# An antibody Fv against ribosomal protein L14E

The binder covers a patch of large-subunit ribosomal protein L14E from Eubacteriales that comprises the end of a helix, the loop that follows it, a nearby strand and the N-terminal segment. All structures and binding changes described here are computational predictions, not measurements.

Target sequence: MAEYKVGSLVRSLAGHDKDSFFIITEETPEYVYLSDGKLRPVEKPKKKKKKHVQPTHFSEAGLTEAILAGRPTVNEEIRLFIRNWKKEREI

Starting Fv: VH: QVQLVQSGAEVKKPGASVKLSCKASGYDSTNYTIHWVRQAPGQSLEWLGWIHMGYDVPQYSQKFQDRVTITRDTSARTSYMELSSLRSGDTAVYFCARVEIGTGLLIMEYWGKGTLVTVSS VL: DIQMTQSPDSLAVSLGERATINCKSSQSLYDSGNQKNYLAWYQQKPGQPPKVLIYWASTRFSGVPDRFSASGSGTDFTLTISSLQAADVAVYYCHQSFSKSWTFGQGTKVEIK

The two are predicted to dock like this:
């Protein structure tokens, strides 16, 4: 589904990281690969079943491009996106 | 084993366009990019741009962005590069190369053999 | 765009001797977040596509002989062939993958003296 596309922000629904926010860096039919740009950088993503994450329906085209290109700065961009998104919503 | 098979040589007149293909085999993932690189006779390598094979999100060299279009057909595992308004300076071998995104290396690990494009009046 | 300048443009070295190629970028290629320089070296023989020798400035790619070594950080990088063999006659390119637009150096032709 389009809601699990690369560059989308999701919330974890299960596990020790429940309620944490991540960016999808890769999608397969059953799974998503998740990064927060710090504990889970794009080179060490967390693999989760789609049913264990909640889509937020927020993304940014520039971040999607950075992820798809594999740009070196992508972890910093992910951290900034999540931080700003949370700040705007007072989370 | 990943292999990149490129389309055959082309001879074109100035002002024409050319569309080259690059078909990937030996791997079923779409989490990779195809880069296009050209080399004029006796000259350096010149990067043209790339496209991700899972998404239609190309990036272009600023030098070529007005004349180059890079596309993909995911089901055919094929990238296309079209260069318009050809001139004699576009005579070159055009390579495609594959970059595996998940490795983080950011290297052109697999290369096609190249396609010669000759532009002459 | 990041400009990549190699020196020398051509180099003639006797078999078994050391060949040294330098590459300078107009901007730093170092990413402090992952502590890597996004600089690679490619070898190209006549009639062939390039092939990667070195990535992250100093790491040999799989199958590359250990007579190839590389060093450098930031803007200054060096490729060394410790004992030149006939098979090493080629053009060598440095390449940056740090920015959105990738660029190659102009190449260094290595020949047997």
């Amino acid at each position: 589904m389009a809601e699990y596309k690369v560059g989308s922000l999701v919330r974890s629904l299960a596990g020790h990281d429940k309620d944490s926010f991540f960016i999808i860096t890769e999608e397969t039919p059953e799974y998503v690969y998740l990064s927060d740009g710090k504990l889970r950088p794009v080179e060490k993503p967390k693999k989760k079943k789609k049913k264990h994450v909640q889509p937020t329906h927020f993304s940014e085209a520039g971040l999607t491009e950075a992820i798809l290109a594999g740009r070196p700065t992508v972890n910093e961009e992910i951290r900034l996106f999540i931080r700003n998104w949370k700040k705007e919503r007072e989370i | 084993q990943v292999q990149l098979v490129q389309s055959g040589a082309e001879v074109k007149k100035p002002g024409a366009s050319v569309k080259l293909s690059c078909k990937a085999s030996g791997y079923d993932s779409t989490n990779y990019t195809i880069h296009w690189v050209r080399q004029a006779p006796g000259q350096s390598l010149e990067w043209l741009g790339w496209i991700h094979m899972g998404y239609d999100v190309p990036q272009y060299s600023q030098k070529f962005q007005d004349r180059v279009t890079i596309t993909r057909d995911t089901s055919a595992r094929t990238s296309y590069m079209e260069l318009s308004s050809l001139r004699s300076g576009d005579t070159a071998v055009y390579f495609c190369a594959r970059v595996e995104i998940g490795t983080g290396l950011l290297i052109m690990e697999y290369w096609g053999k190249g396609t010669l494009v000759t532009v002459s009046s | 765009d990041i400009q990549m300048t190699q020196s020398p443009d051509s180099l003639a070295v006797s078999l078994g001797e050391r060949a040294t190629i330098n590459c300078k970028s107009s901007q730093s290629l170092y990413d402090s977040g992952n502590q890597k320089n996004y600089l690679a070296w490619y070898q190209q023989k006549p009639g062939q596509p390039p092939k990667v020798l070195i990535y992250w400035a100093s790491t040999r790619f799989s199958g590359v002989p250990d007579r190839f070594s590389a060093s450098g950080s930031g803007t200054d990088f060096t490729l060394t062939i410790s004992s030149l063999q006939a098979a090493d006659v080629a053009v060598y390119y440095c390449h940056q993958s740090f920015s959105k637009s990738w660029t190659f150096g102009q190449g260094t032709k290595v020949e047997i003296k």

Residues are numbered sequentially along each chain, not by an antibody numbering scheme. Each design is compared with the reference, the best design so far, which is initially the starting Fv.

## CDR-H2 and CDR-H3 at the end of the helix

The heavy-chain L106F variant is predicted to bind the target much worse. The leucine, in CDR-H3, rests against target G70 and P72, whereas the variant has no reliable placement. Phenylalanine is also hydrophobic, so its larger, rigid ring may simply not fit.

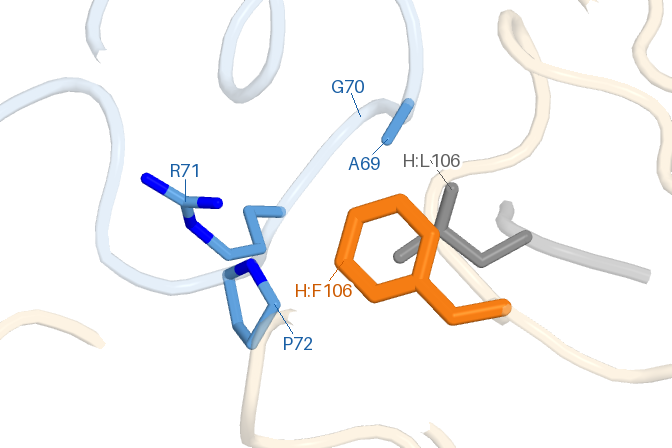
Heavy-chain L106F near target G70 and P72, with the old side chain gray, the new one orange and target residues blue. Only one of the repeated predictions is pictured each time, with dashes for its possible hydrogen bonds; the discussion ignores those that don't recur across predictions.

Here heavy-chain H52V/V57D sharply lowers predicted binding. In CDR-H2, H52 contacts target L68, while V57 has no lasting contact. The variant's pose is uncertain. A lost ring contact or a new acid near target E65 could be responsible.

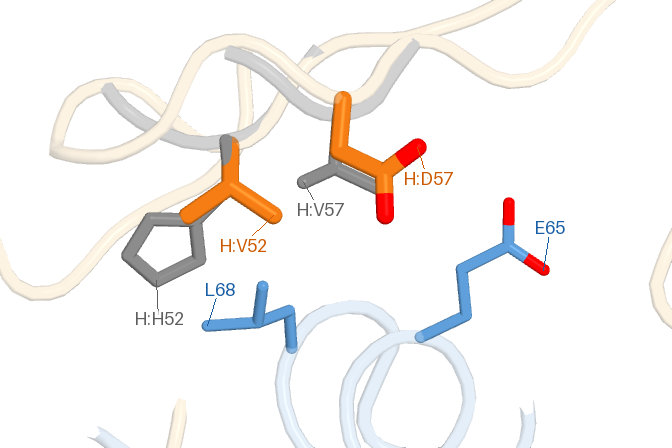
Heavy-chain H52V/V57D, laid onto the reference pose, near target E65 and L68.

According to the structural model, heavy-chain Y55F with light-chain Y38S greatly decreases binding. Y55 lies against target V6 and L68 and hydrogen-bonds to the V6 backbone, while Y38, in CDR-L1, contacts target P72. One tyrosine loses its hydroxyl and the other its ring, but without a dependable pose their effects cannot be separated.

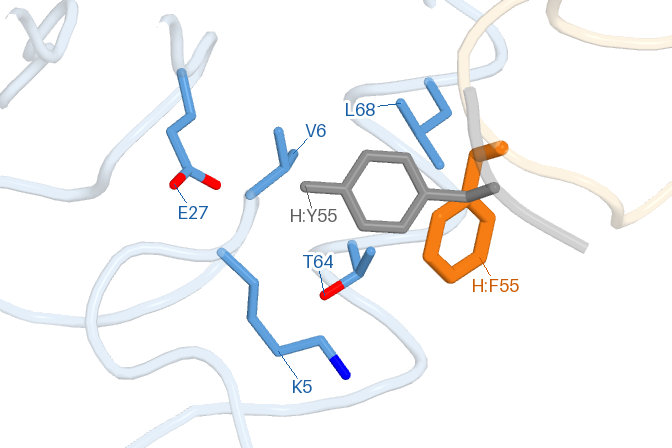
Heavy-chain Y55F near target V6, E27 and L68.

The variant combining heavy-chain L106R and light-chain S97T is expected to bind far worse, and its placement is unresolved. S97, in CDR-L3, only grazes target P72 in the reference. The likelier problem is arginine, which puts a positive charge on a nonpolar contact near target R71.

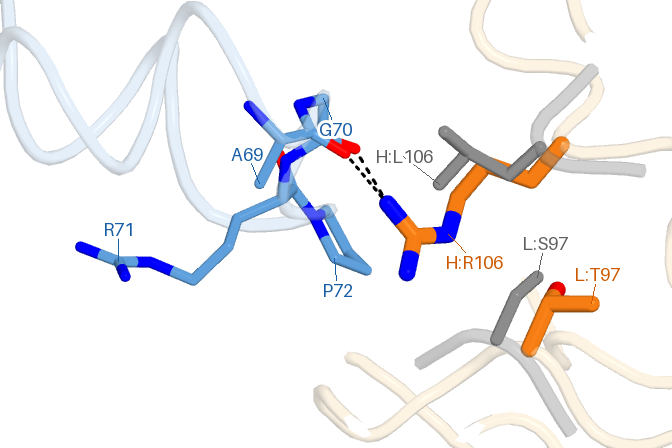
Heavy-chain L106R and light-chain S97T near target G70, R71 and P72.

## The CDR-L3 edge and the heavy-chain loops

Here light-chain K100G lowers modelled binding. The lysine, in CDR-L3, lies against target R71 despite their like charges. Glycine removes both repulsion and contact, and no clear pose emerges. The contact may outweigh the repulsion, or glycine may loosen the loop.

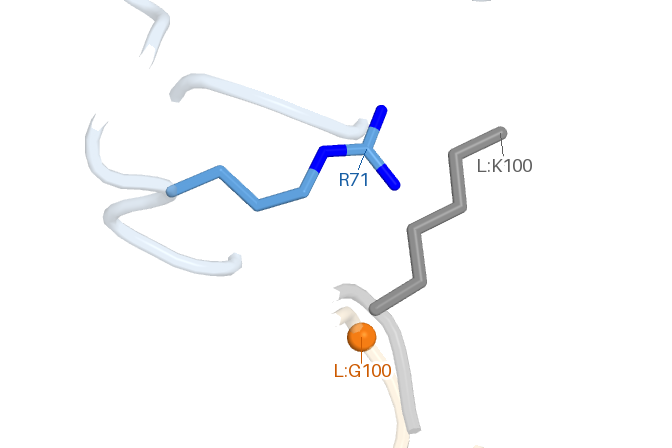
Light-chain K100G beside target R71.

In the model, heavy-chain V57I/L106T decreases binding and leaves the pose in doubt. Threonine is shorter and more polar than leucine and probably covers target G70 and P72 less well, although the added bulk at position 57 may contribute.

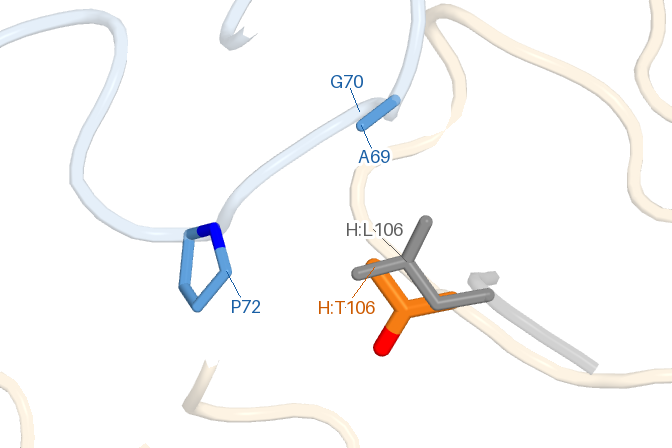
Heavy-chain L106T near target A69, G70 and P72.

The heavy-chain G54S/I101L variant is predicted to bind about as well as the reference. Position 54, in CDR-H2, has no stable contact either way. In CDR-H3, I101 packs against target A69 and G70, whereas leucine only brushes these and L68. Heavy-chain N31 also loses its hydrogen bond to target E26, suggesting that neither interaction is decisive. The starting Fv remains the reference.

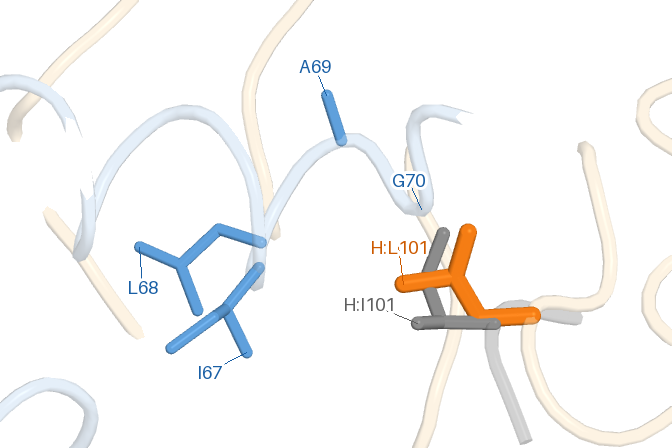
Heavy-chain I101L near target L68, A69 and G70.

## The light-chain loops around target P72

Here light-chain D31E greatly raises predicted binding. Both acids contact target P72 from CDR-L1. Glutamate comes near the like-charged target E76, while light-chain K100 no longer sits close to the charge of target R71. The extra methylene may allow better seating on the proline, but the contacts do not fully explain so large a gain. This design becomes the reference.

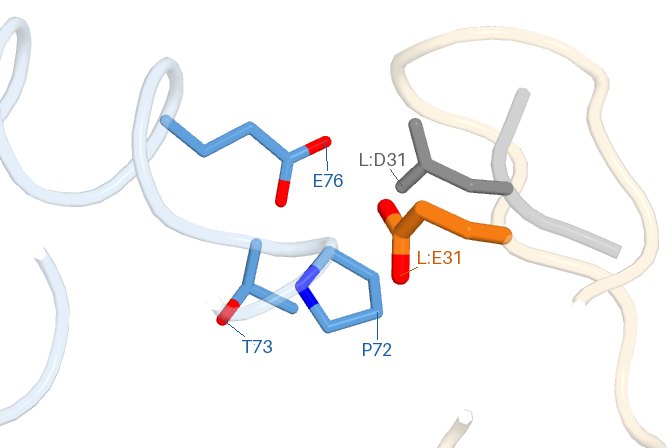
Light-chain D31E near target P72, T73 and E76.

By the model's estimate, heavy-chain L106I with light-chain S99Y decreases binding. Isoleucine keeps the contact with target P72 but loses G70, perhaps because it branches closer to the backbone. In CDR-L3, the tyrosine loses serine's slight touch on target R71, although neighboring F98 now packs against P72. Both mutations are dropped.

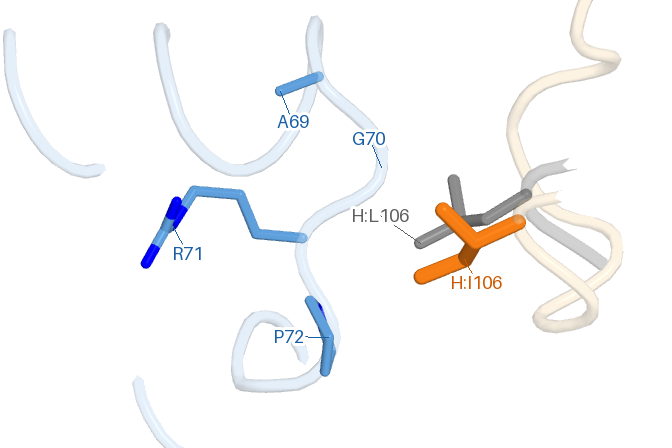
Heavy-chain L106I near target G70 and P72.

The variant pairing heavy-chain N31P with light-chain F98N is computed to bind much worse, with no trustworthy pose. In the reference, N31 contacts target E26 from CDR-H1, and F98 skims target R71 and P72. Proline may distort its loop, while asparagine removes an aromatic surface.

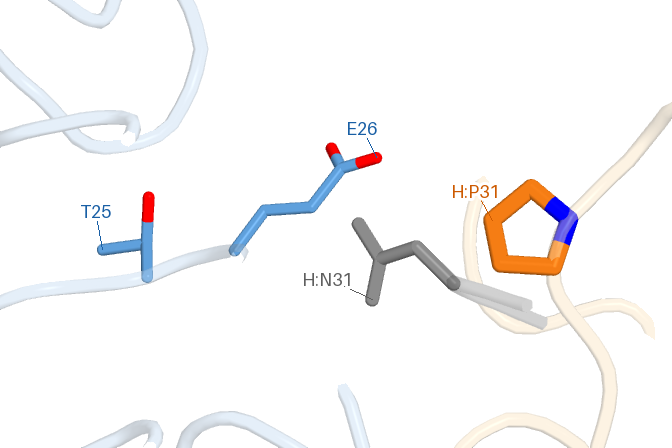
Heavy-chain N31P near target T25 and E26.

Here light-chain Y38K sharply lowers expected binding, and the complex cannot be placed with confidence. Aromatic rings pack well against prolines such as target P72, and a flexible, charged lysine is probably a poor substitute.

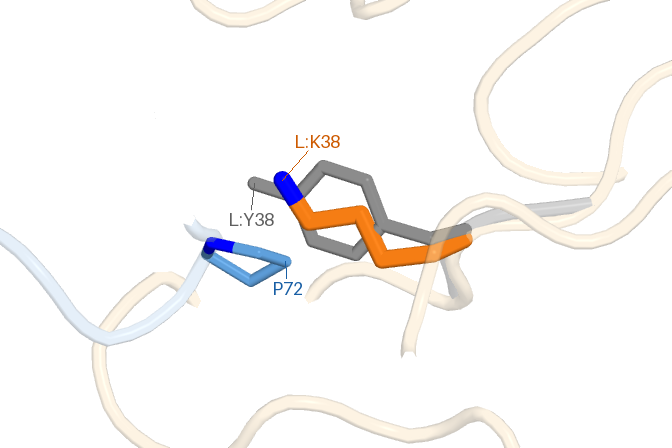
Light-chain Y38K, laid onto the reference pose, beside target P72.

According to the model, heavy-chain P58A with light-chain F98Y increases binding. Y98 packs against target P72, which phenylalanine barely reached. Position 58 remains without a stable contact, but heavy-chain S29 and Y55 gain hydrogen bonds to target E26 and E27, respectively. Better cover of the proline or a more flexible CDR-H2 could explain the gain. Both mutations enter the reference.

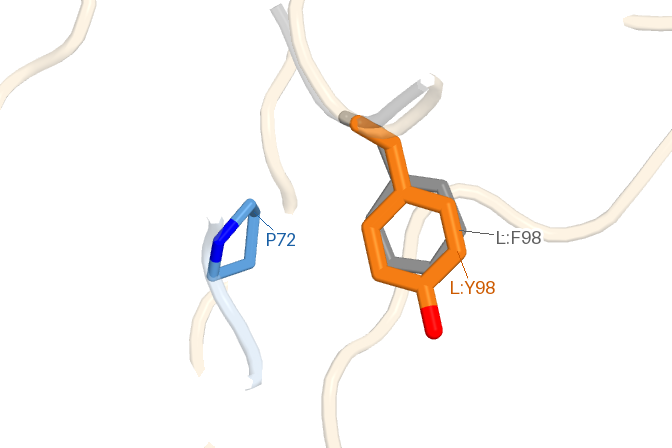
Light-chain F98Y beside target P72.

The light-chain Y38D variant is predicted to bind far worse. Aspartate only grazes target R71 and P72. Heavy-chain S29 loses its bond to target E26, and heavy-chain I101 loses target L68 and A69. New contacts, from heavy-chain W50 to L68 and a backbone hydrogen bond between light-chain Y98 and R71, do not compensate. Since either charge fares badly at position 38, the missing ring is the likely cause.

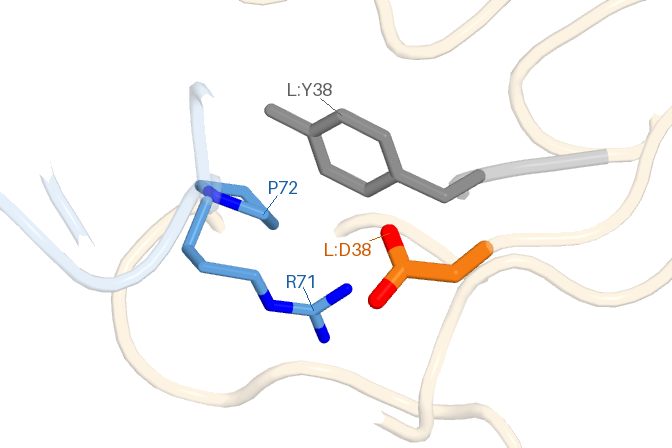
Light-chain Y38D near target R71 and P72.

Here light-chain E31N/Y98L keeps modelled binding about steady. Both new residues contact target P72, and asparagine hydrogen-bonds to its backbone while removing the repulsion with target E76. Heavy-chain W50 and Q59 gain contacts with target L68 and E65, while heavy-chain contacts from S29 and N31 to E26 and from I101 to L68 disappear. These changes seem to cancel, and the reference stands.

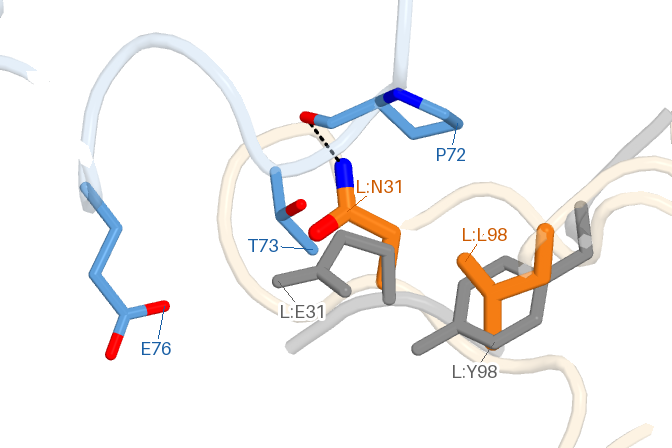
Light-chain E31N/Y98L near target P72, T73 and E76.

## CDR-H2 between the N-terminal segment and the helix

In the model, heavy-chain Y55R with light-chain S97D greatly decreases binding and gives no credible pose. In the reference, Y55 contacts target K5, V6 and L68 and hydrogen-bonds to E27 and the V6 backbone. Arginine may suit this partly hydrophobic site poorly, although the new acid near target P72 could also matter.

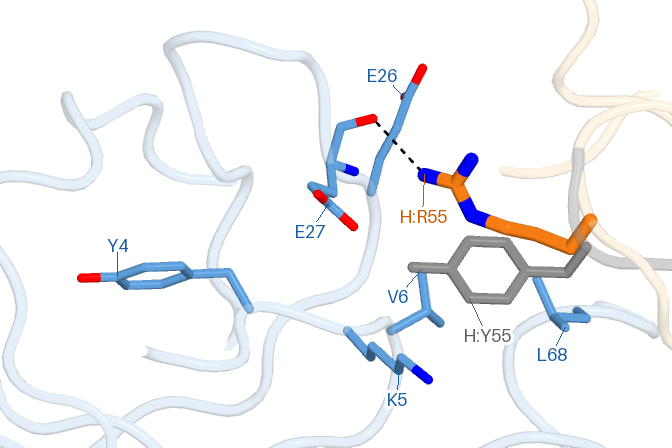
Heavy-chain Y55R near target K5, V6, E27 and L68.

The heavy-chain Y55W/I101W variant is expected to bind better. W55 keeps the contacts with target K5, V6 and L68 but gives up both hydrogen bonds. W101 keeps L68, trades A69 and G70 for T25 and E26, and hydrogen-bonds to the target I67 backbone. Elsewhere in the heavy chain, W50 gains L68, V57 gains E65 and Q59 hydrogen-bonds to E65, while S29 and N31 release E26. Broader packing plausibly outweighs the lost bonds, though neither tryptophan is tested alone. This design becomes the reference.

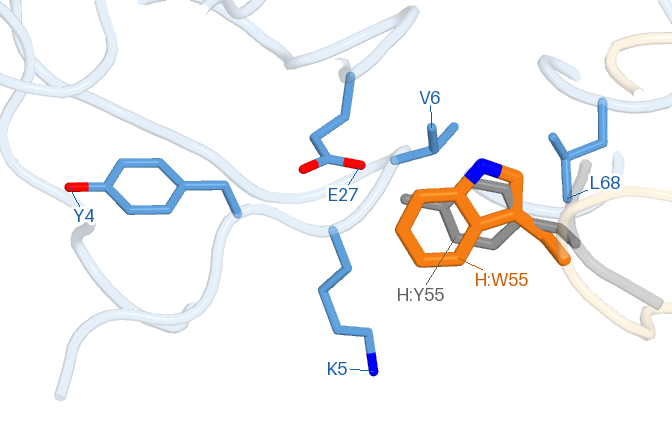
Heavy-chain Y55W near target K5, V6, E27 and L68.

Here heavy-chain Q59T sharply lowers predicted binding. The glutamine packs against target E65 and hydrogen-bonds to both E65 and R71. Threonine holds no contact, and the pose shifts, suggesting that it is too short to bridge them.

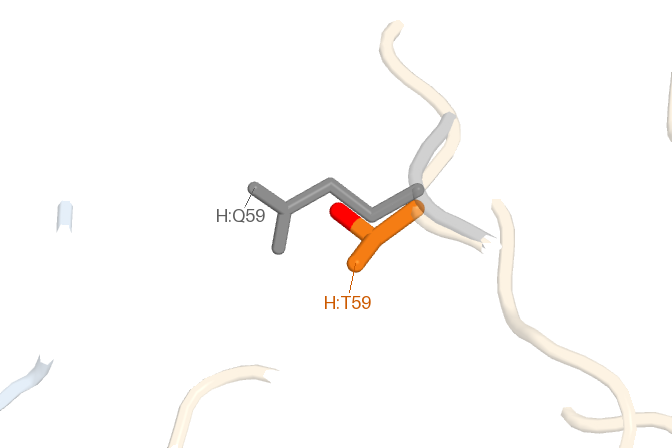
Heavy-chain Q59T, with the old binder laid onto the new pose and no target residue close enough to draw.

## The assembled interface

The best design carries heavy-chain Y55W/P58A/I101W and light-chain D31E/F98Y. It is predicted to bind far better than the starting Fv, and its interface is modelled with confidence.

Final Fv: VH: QVQLVQSGAEVKKPGASVKLSCKASGYDSTNYTIHWVRQAPGQSLEWLGWIHMGWDVAQYSQKFQDRVTITRDTSARTSYMELSSLRSGDTAVYFCARVEWGTGLLIMEYWGKGTLVTVSS VL: DIQMTQSPDSLAVSLGERATINCKSSQSLYESGNQKNYLAWYQQKPGQPPKVLIYWASTRFSGVPDRFSASGSGTDFTLTISSLQAADVAVYYCHQSYSKSWTFGQGTKVEIK

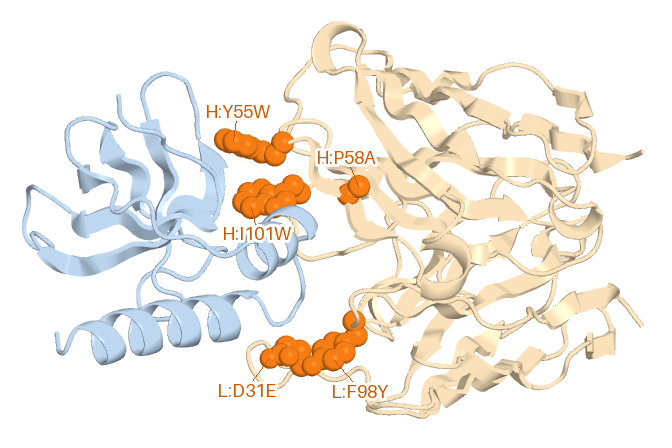
The final complex, with the target pale blue, the binder pale orange and side chains that differ from the start as orange spheres.

The predictions favor close packing around two target residues, L68 and P72. Heavy-chain W50, H52, W55, V57 and W101 surround L68, with the tryptophans at 55 and 101 extending to the N-terminal segment and the strand. Beside them, heavy-chain position 59 appears to need glutamine's long, polar reach to target E65 and R71.

At target P72, the model prefers leucine at heavy-chain 106, an aromatic ring at light-chain 38 and glutamate over aspartate at light-chain 31. Tyrosine suits light-chain 98, although leucine there is tolerated together with asparagine at 31.

The predictions argue against a charge at light-chain 38, a ring at heavy-chain 106 and shortening heavy-chain Q59. Nearby like charges need not be removed: light-chain E31 and K100 both have them in the final design, and replacing the lysine with glycine lowers predicted binding.